# Reshaping a minibinder against a Streptomyces kinase

The target is a serine/threonine protein kinase from an unclassified Streptomyces, or possibly one domain of it. Its binding site spans several strands and adjoining loops, mixing aromatic, aliphatic and charged side chains.

Target sequence: MIFKGSCGAGYRQQDTFPLGDNQGVSGAGVLFLYYNGSNGTNYAILRRDSRFKVTDGMGVSLKDNAGNGVADGQRAYTQFAGPVYLKAPGRCVQVRGTVTGYWLTENSTYLDKEHDGGSGWVHCG

Starting binder, 66 residues: NLYFSKEFKAKLGERQKLIFDWADKNGIPHPKASANENDPVFQSMPPELRAKIKKIRAEMQELAAQ

Here is the predicted structure of the unmutated complex.
């Protein structure tokens, strides 16, 4: 699905990557990665799940396989991080994300955990 | 997937347009990151434009909190 208008003209492809903790719980946030094949530009944004309370920040990054990178993140972010943009025509990219907090559906104790995730190398063409 | 409302998407597009139009007007490459205090394109903007871009992000945060 294309995230039209909100990411700029020409972004066509959408990939999503849910963030998880190291216990196999997934979806505390979702990375959205878009690609404009006409100019080789990648766009990424991270959104928390509405049932996940962010307590210690969110971040999103893009890098290519030629040493270029871009990131956006702050401890004060609670809803989304990014967008970030990386022009990488003909190069692979990776997206990474992190969010720290706890699920609102478990309320006997709150225990912050870092959740992270990302892609492998994608869009290599 | 309903992670982003119609209103959120509209504000994201409005914000992106303001940032990219400034970059185009000044002959600078489009910014690599969300316009924040560490982005040179953002720091090159007039104070009124910087304030508007920050305000739209705050509005997006409110929409995303629903």
């Amino acid at each position: 699905m294309i995230f039209k208008g909100s990411c700029g003209a020409g972004y066509r492809q959408q990939d999503t990557f849910p963030l998880g903790d190291n216990q196999g719980v997934s979806g505390a946030g979702v990375l959205f990665l878009y690609y404009n094949g006409s100019n080789g530009t990648n766009y990424a944004i991270l959104r928390r799940d509405s049932r996940f309370k962010v307590t210690d920040g969110m971040g999103v990054s893009l890098k290519d396989n030629a040493g270029n990178g871009v990131a956006d993140g702050q401890r004060a972010y609670t809803q989304f991080a990014g967008p970030v943009y990386l022009k990488a025509p003909g190069r692979c990219v990776q997206v990474r994300g992190t969010v720290t907090g706890y699920w609102l559906t478990e309320n006997s104790t709150y225990l912050d955990k870092e959740h992270d995730g990302g892609s492998g190398w994608v869009h290599c063409g | 997937n309903l992670y982003f409302s119609k209103e959120f998407k509209a504000k994201l597009g409005e914000r992106q347009k303001l940032i990219f139009d400034w970059a185009d007007k000044n002959g600078i490459p489009h910014p690599k990151a969300s316009a924040n205090e560490n982005d040179p394109v953002f720091q090159s903007m007039p104070p009124e434009l910087r304030a508007k871009i920050k305000k739209i992000r705050a509005e997006m945060q409110e929409l995303a909190a629903q």

Every structure and binding outcome here comes from computational prediction, not measurement. Each design applies substitutions to the parent, the best binder so far, and they carry forward only if it improves on that parent.

## The strand edge and flanking helices

How does p.Lys32Ser compare with the parent?

Prediction: It probably falls far short, and no reliable binding pose emerges. In the parent, binder Lys32 lies against target Val70 and pairs backbones with target Tyr85. Serine could keep that hydrogen bond, so the loss may reflect its shorter side chain.

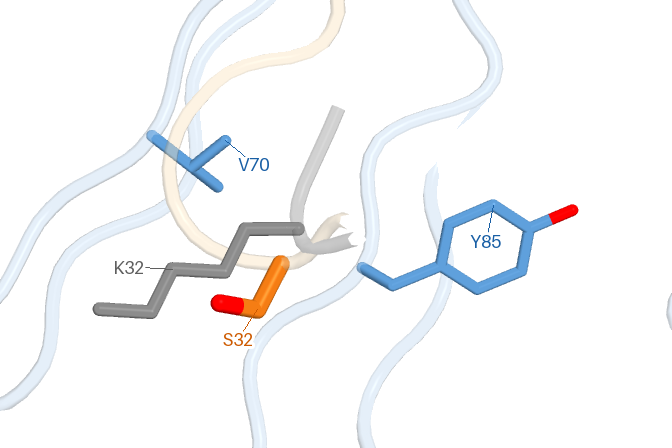
The p.Lys32Ser substitution on the parent's pose, with the old side chain gray, the new one orange, and target Val70 and Tyr85 blue. Here and below, any dashes link polar atoms that lie close in one sampled model; the text goes by what most predictions agree on, which may be fewer bonds.

Does p.Lys9Val/p.Ala33Trp/p.Arg57Val/p.Ala65Asp undermine the parent?

Prediction: Yes, severely, leaving its placement uncertain. Binder Arg57's salt bridge to target Asp72 becomes impossible. Binder Lys9 and Ala65 normally touch target Phe3 and Gln79, respectively, while Ala33 only grazes the site. No single substitution can be blamed.

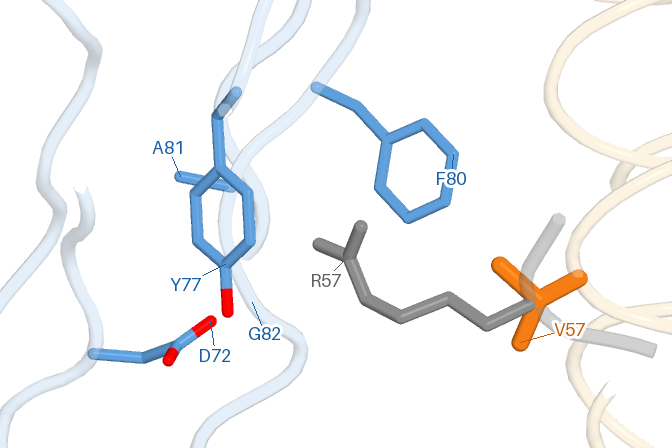
The p.Arg57Val substitution beside target Asp72, Tyr77 and Phe80.

Is p.Gln16Tyr expected to bind more strongly than the parent?

Prediction: No, it is modelled as far weaker, without a dependable pose. Binder Gln16 hydrogen-bonds to target Tyr85, and a rigid aromatic ring may not fit in its place.

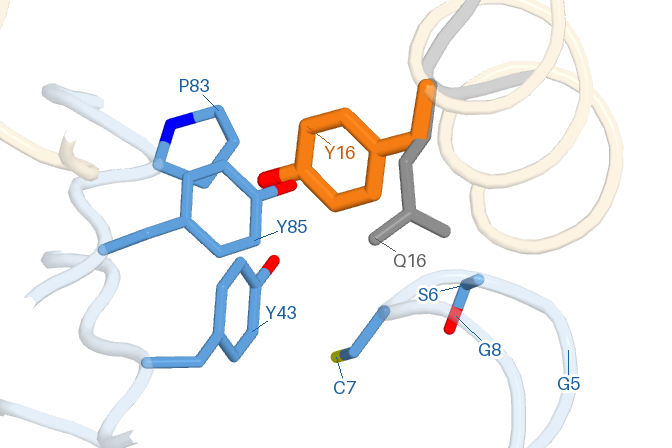
The p.Gln16Tyr substitution near target Ser6, Tyr43 and Tyr85.

What is the verdict on p.Gln16Thr/p.Lys32Val/p.Glu37Gln/p.Gln61Ile?

Prediction: Detrimental, with the pose unresolved. Branched side chains replace flexible ones at binder positions 16, 32 and 61, which contact target Tyr85, Val70 and Gln79, respectively. Binder Glu37 has no lasting partner. Reduced reach may matter, but the effects cannot be separated.

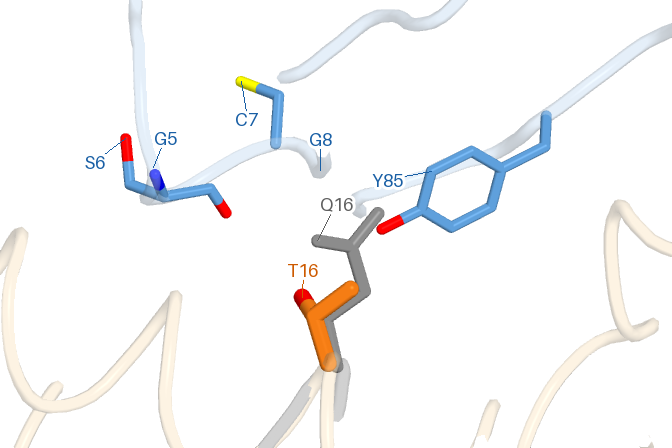
The p.Gln16Thr substitution near target Ser6 and Tyr85.

Does predicted binding fall after p.Gly13Asp?

Prediction: Yes, sharply, and the binder finds no clear position. Binder Gly13 makes no regular target contact, so lost contacts cannot explain this. Added bulk or charge may be poorly tolerated here in the first helix.

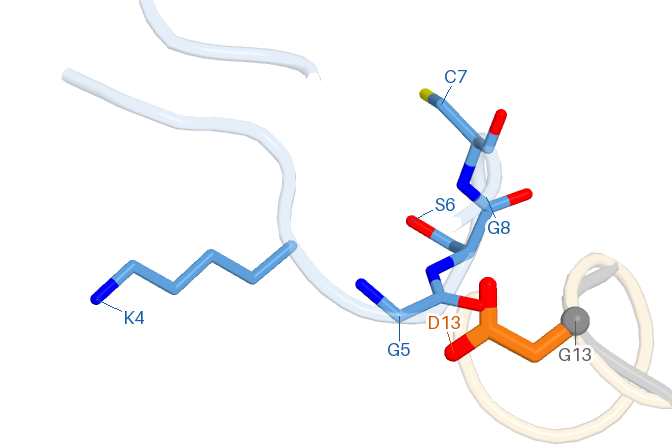
The p.Gly13Asp substitution beside target Lys4 through Gly8.

How does p.Asn1Arg fare against the parent?

Prediction: It probably does far worse. Binder Asn1 has no persistent target partner and the variant has no trustworthy pose, so the contacts offer no explanation.

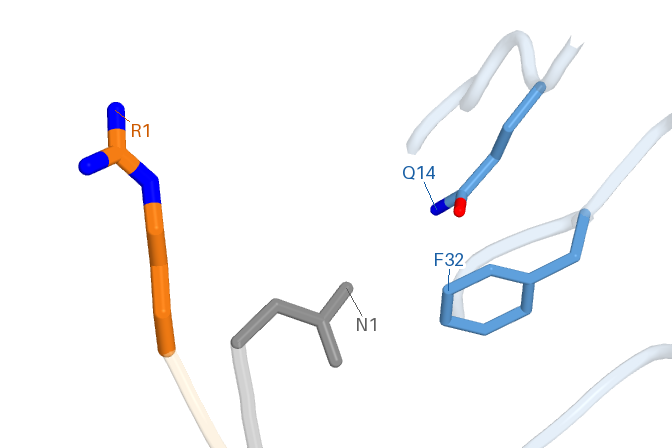
The p.Asn1Arg substitution with target Gln14 and Phe32.

## Around target Phe80 and Tyr85

Does p.Leu12Ala/p.Arg15Trp/p.Arg57Gln/p.Gln61Met undermine the parent?

Prediction: Yes, badly, and the pose is unsettled. Alanine shortens binder Leu12, which rests on target Phe3 and Pro83, and glutamine removes binder Arg57's charge. Binder Gln61 touches target Gln79, while binder Arg15 lacks a regular partner. Several losses may combine.

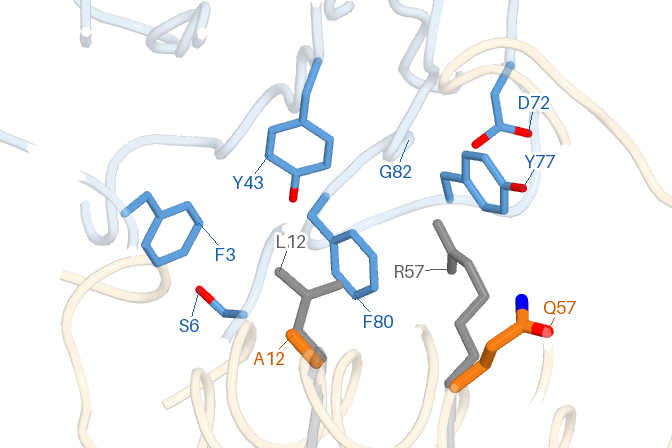
The p.Arg57Gln and p.Leu12Ala substitutions with target Phe3, Asp72 and Phe80.

Is p.Phe8Ile/p.Phe20Lys/p.Ala33Ile/p.Met60Tyr predicted to be a stronger binder?

Prediction: No, it is computed to be much weaker, with no convincing placement. In the parent, binder Phe8 meets target Ile45 and Phe80, binder Met60 also meets Phe80, and binder Phe20 covers target Tyr85. Reshaping all three while enlarging binder Ala33 plausibly spoils the hydrophobic fit.

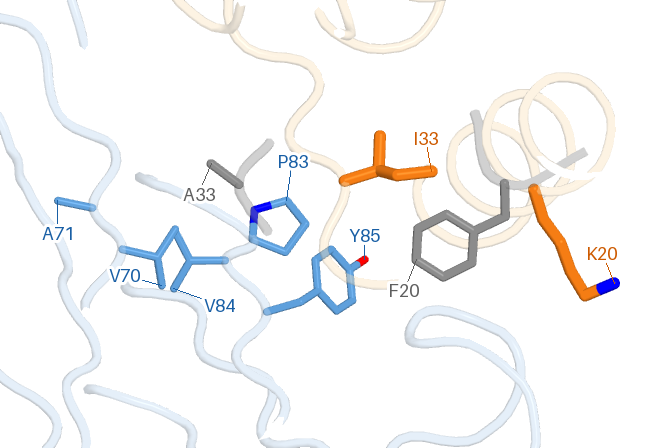
The p.Ala33Ile and p.Phe20Lys substitutions near target Val70, Pro83 and Tyr85.

What is the verdict on p.Arg57Tyr?

Prediction: Highly beneficial, and this design becomes the parent. In the binder's third helix, Arg57 forms a salt bridge with target Asp72, lies against Tyr77 and Phe80, and hydrogen-bonds to the target backbone. Tyr57 keeps only the Phe80 packing.

The pose shifts. Binder Asn1 gains hydrogen bonds to target Arg47 and Ser50, and binder Leu2 reaches target Asp49. Binder Tyr3 leaves target Val30, and binder Lys9 and Leu12 leave target Phe3. An aromatic ring may suit Phe80 better, though the repositioning could also contribute.

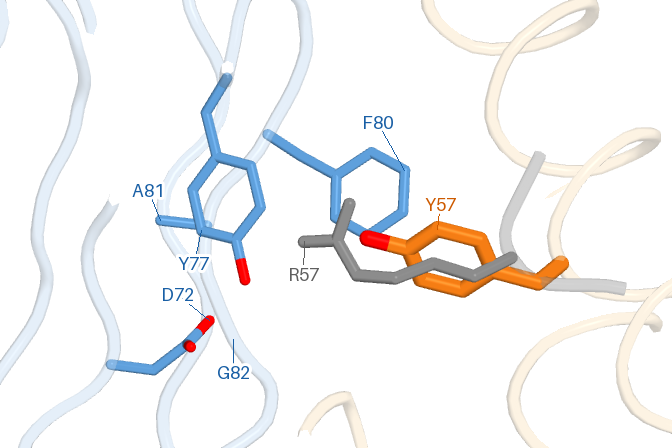
The p.Arg57Tyr substitution beside target Asp72, Tyr77 and Phe80.

Does modelled binding decline with p.Phe20Val?

Prediction: Yes, steeply, and no reliable pose remains. Binder Phe20 rests against target Tyr85, and valine probably lacks the reach and surface to replace that ring.

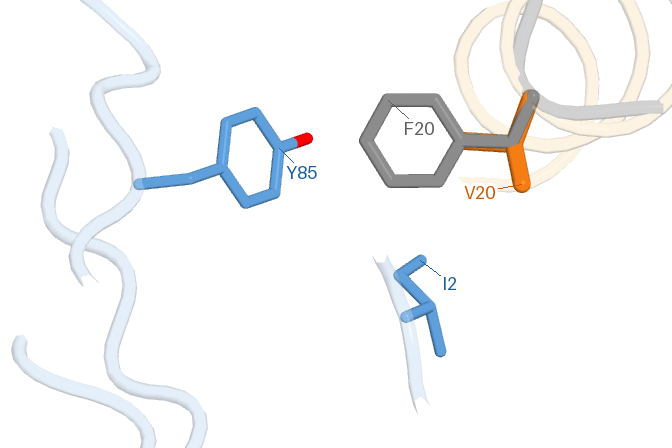
The p.Phe20Val substitution with target Ile2 and Tyr85.

## The binder's loops and termini

How does p.Pro29Thr compare with the parent?

Prediction: It probably underperforms. Neither residue consistently touches the target, yet the pose moves. Binder Asn1 loses its hydrogen bonds and Leu2 its contact with target Asp49, while binder Tyr3 and Ala33 gain packing. Proline's rigidity may help shape the loop.

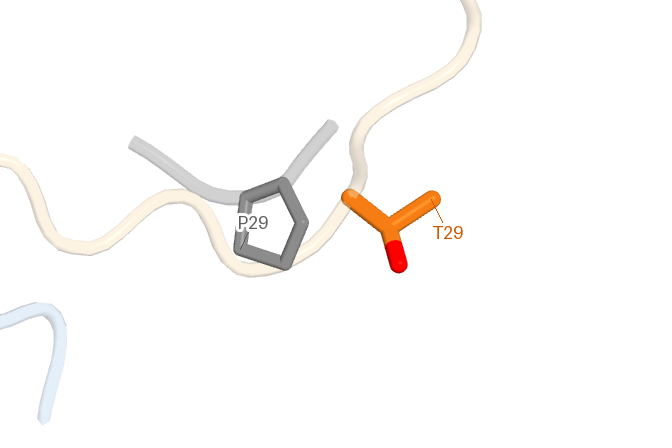
The p.Pro29Thr substitution, with no target residue close enough to draw.

Does p.Asn1Asp/p.Tyr3Pro/p.His30Tyr/p.Gln66Asn undermine the parent?

Prediction: Yes, it does worse. In a shifted pose, binder residue 1 trades target Arg47 and Ser50 for Gln14, and binder Leu2 leaves target Asp49. Binder Pro3 meets target Phe32, binder Tyr30 reaches target Ile2 and Lys87, and binder residue 66 loses its faint contacts. New contacts alone do not guarantee improvement.

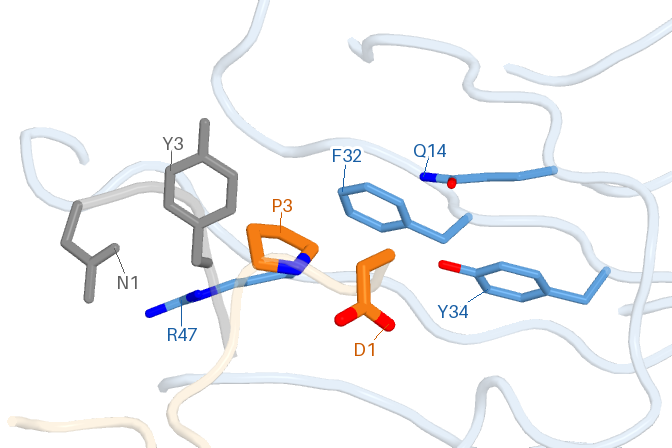
The p.Asn1Asp and p.Tyr3Pro substitutions with target Gln14, Phe32 and Arg47.

Is p.Leu2Asn expected to bind more strongly?

Prediction: No, it is modelled as roughly equivalent, so the parent stays. Binder Leu2's packing against target Gly29, Val30 and Asp49 disappears, as do binder Asn1's hydrogen bonds. A shift brings binder Tyr3 onto target Val30 and Arg47, and binder Lys9 onto target Phe3, perhaps compensating.

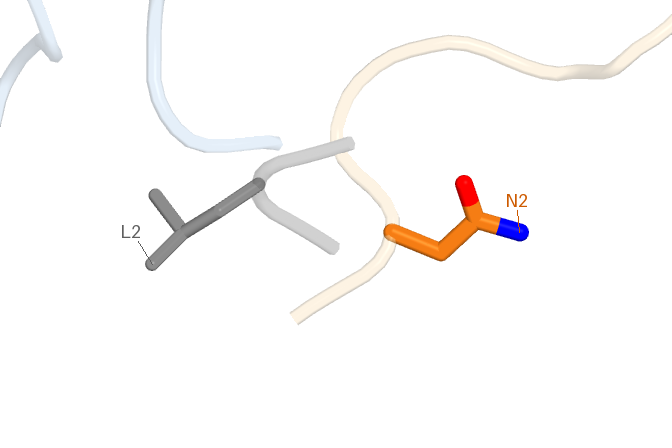
The p.Leu2Asn substitution, with no target residue near enough to show.

What is the verdict on p.His30Arg?

Prediction: Strongly detrimental, with no clear placement. Binder His30 has no lasting target contact in the parent, so the contacts leave this unexplained.

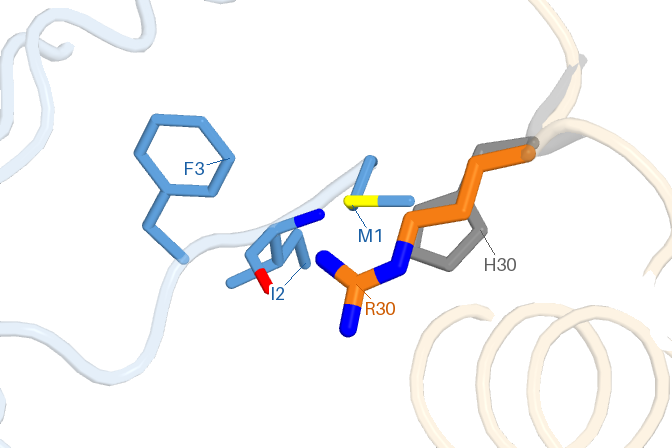
The p.His30Arg substitution near target Met1, Ile2 and Phe3.

## Across the helical face

Does predicted binding drop after p.Tyr3Asp/p.Phe8Ile/p.Gln16Asp/p.Lys32Val?

Prediction: Yes, greatly, and the pose is undetermined. In the parent, these binder positions engage target Arg47, Ile45 with Phe80, Tyr85, and Val70, in that order. Smaller packing groups and added negative charges could each contribute.

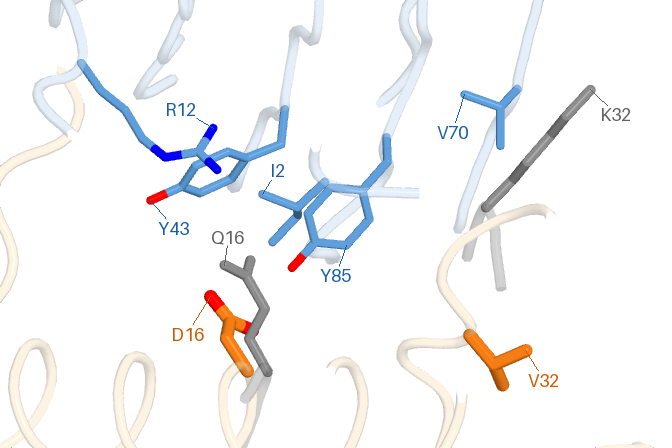
The p.Gln16Asp and p.Lys32Val substitutions with target Tyr43, Val70 and Tyr85.

How does p.Asn1Lys/p.Phe20Lys/p.Tyr57Arg/p.Ala64Val fare against the parent?

Prediction: It probably does far worse, and cannot be placed reliably. Binder rings facing target Tyr85 and Phe80 disappear, and binder Asn1 and Ala64, both hydrogen-bonded to target Arg47, change too. Earlier single substitutions make the lost rings plausible causes, though this design isolates neither.

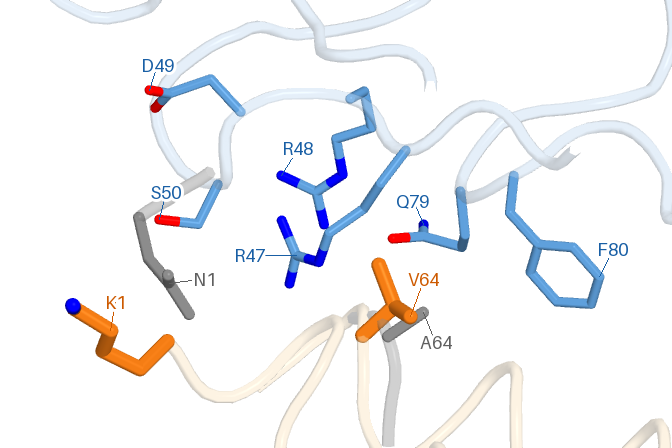
The p.Ala64Val and p.Asn1Lys substitutions near target Arg47, Ser50 and Gln79.

Does p.Asn1Ser/p.Tyr3Lys/p.Lys9Tyr/p.Gln16Ser undermine the parent?

Prediction: No, it improves on the parent and replaces it. Where binder Lys9 has no regular partner, Tyr9 packs against and hydrogen-bonds to target Tyr34. Binder Ser16 keeps the hydrogen bond to target Tyr85 but now packs against target Ser6, and binder Ala64 gains target Phe80.

These gains apparently outweigh the hydrogen bonds lost at binder positions 1, 3 and 65, and binder Leu12's departure from target Pro83. No substitution can take individual credit.

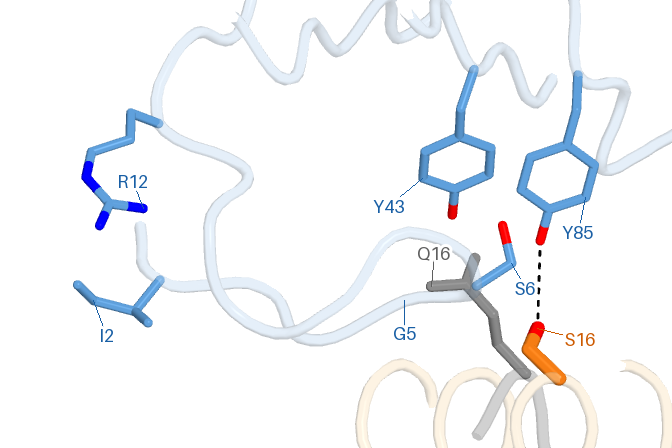
The p.Gln16Ser substitution with target Ser6, Tyr43 and Tyr85.

Is p.Gly13Asp/p.Tyr57Met/p.Gln61Thr/p.Ala65His predicted to be a stronger binder?

Prediction: No, it is expected to be far weaker, without a settled pose. In the parent, binder Tyr57 and Gln61 press against target Phe80, and binder Ala65 touches target Gln79. Disturbing this patch may hurt, but p.Gly13Asp, damaging alone in an earlier parent, could also be responsible.

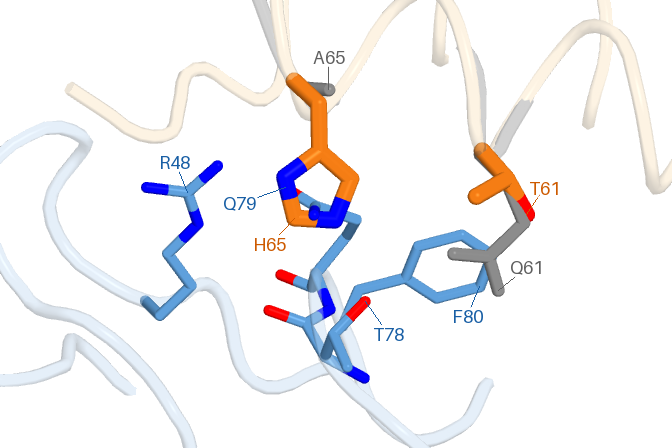
The p.Ala65His and p.Gln61Thr substitutions near target Gln79 and Phe80.

## The whole interface

The best design carries p.Asn1Ser/p.Tyr3Lys/p.Lys9Tyr/p.Gln16Ser/p.Arg57Tyr. It is predicted to be far better than the start, with moderate confidence in its interface.

Final sequence: SLKFSKEFYAKLGERSKLIFDWADKNGIPHPKASANENDPVFQSMPPELRAKIKKIYAEMQELAAQ

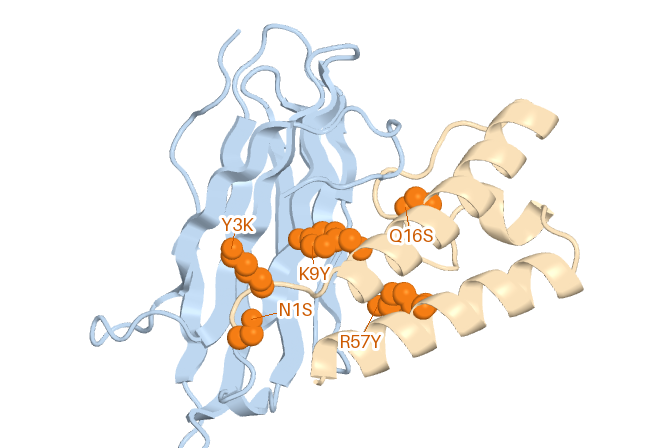
The final complex, with the target pale blue, the binder pale orange, and side chains that differ from the start as orange spheres.

The predictions favor a binder that surrounds target Phe80 with largely hydrophobic packing, from binder Phe4, Phe8, Tyr57, Met60, Gln61 and Ala64. Tyrosine at position 57 has the clearest support, even at the cost of a salt bridge.

At target Tyr85, they favor an aromatic ring at binder position 20, a modest-sized neutral hydrogen-bonding residue at 16, and backbone pairing through Lys32, whose long side chain covers target Val70. Binder Ser34 extends that pairing to target Pro83. Binder Tyr9 adds a contact with target Tyr34, although it and Ser16 are supported only as part of a group.

The predictions argue against shortening binder Phe20 or Lys32, placing a bulky ring at 16, or introducing Asp13, Thr29, Arg1 or Arg30. A position without a steady target contact is not necessarily free to change.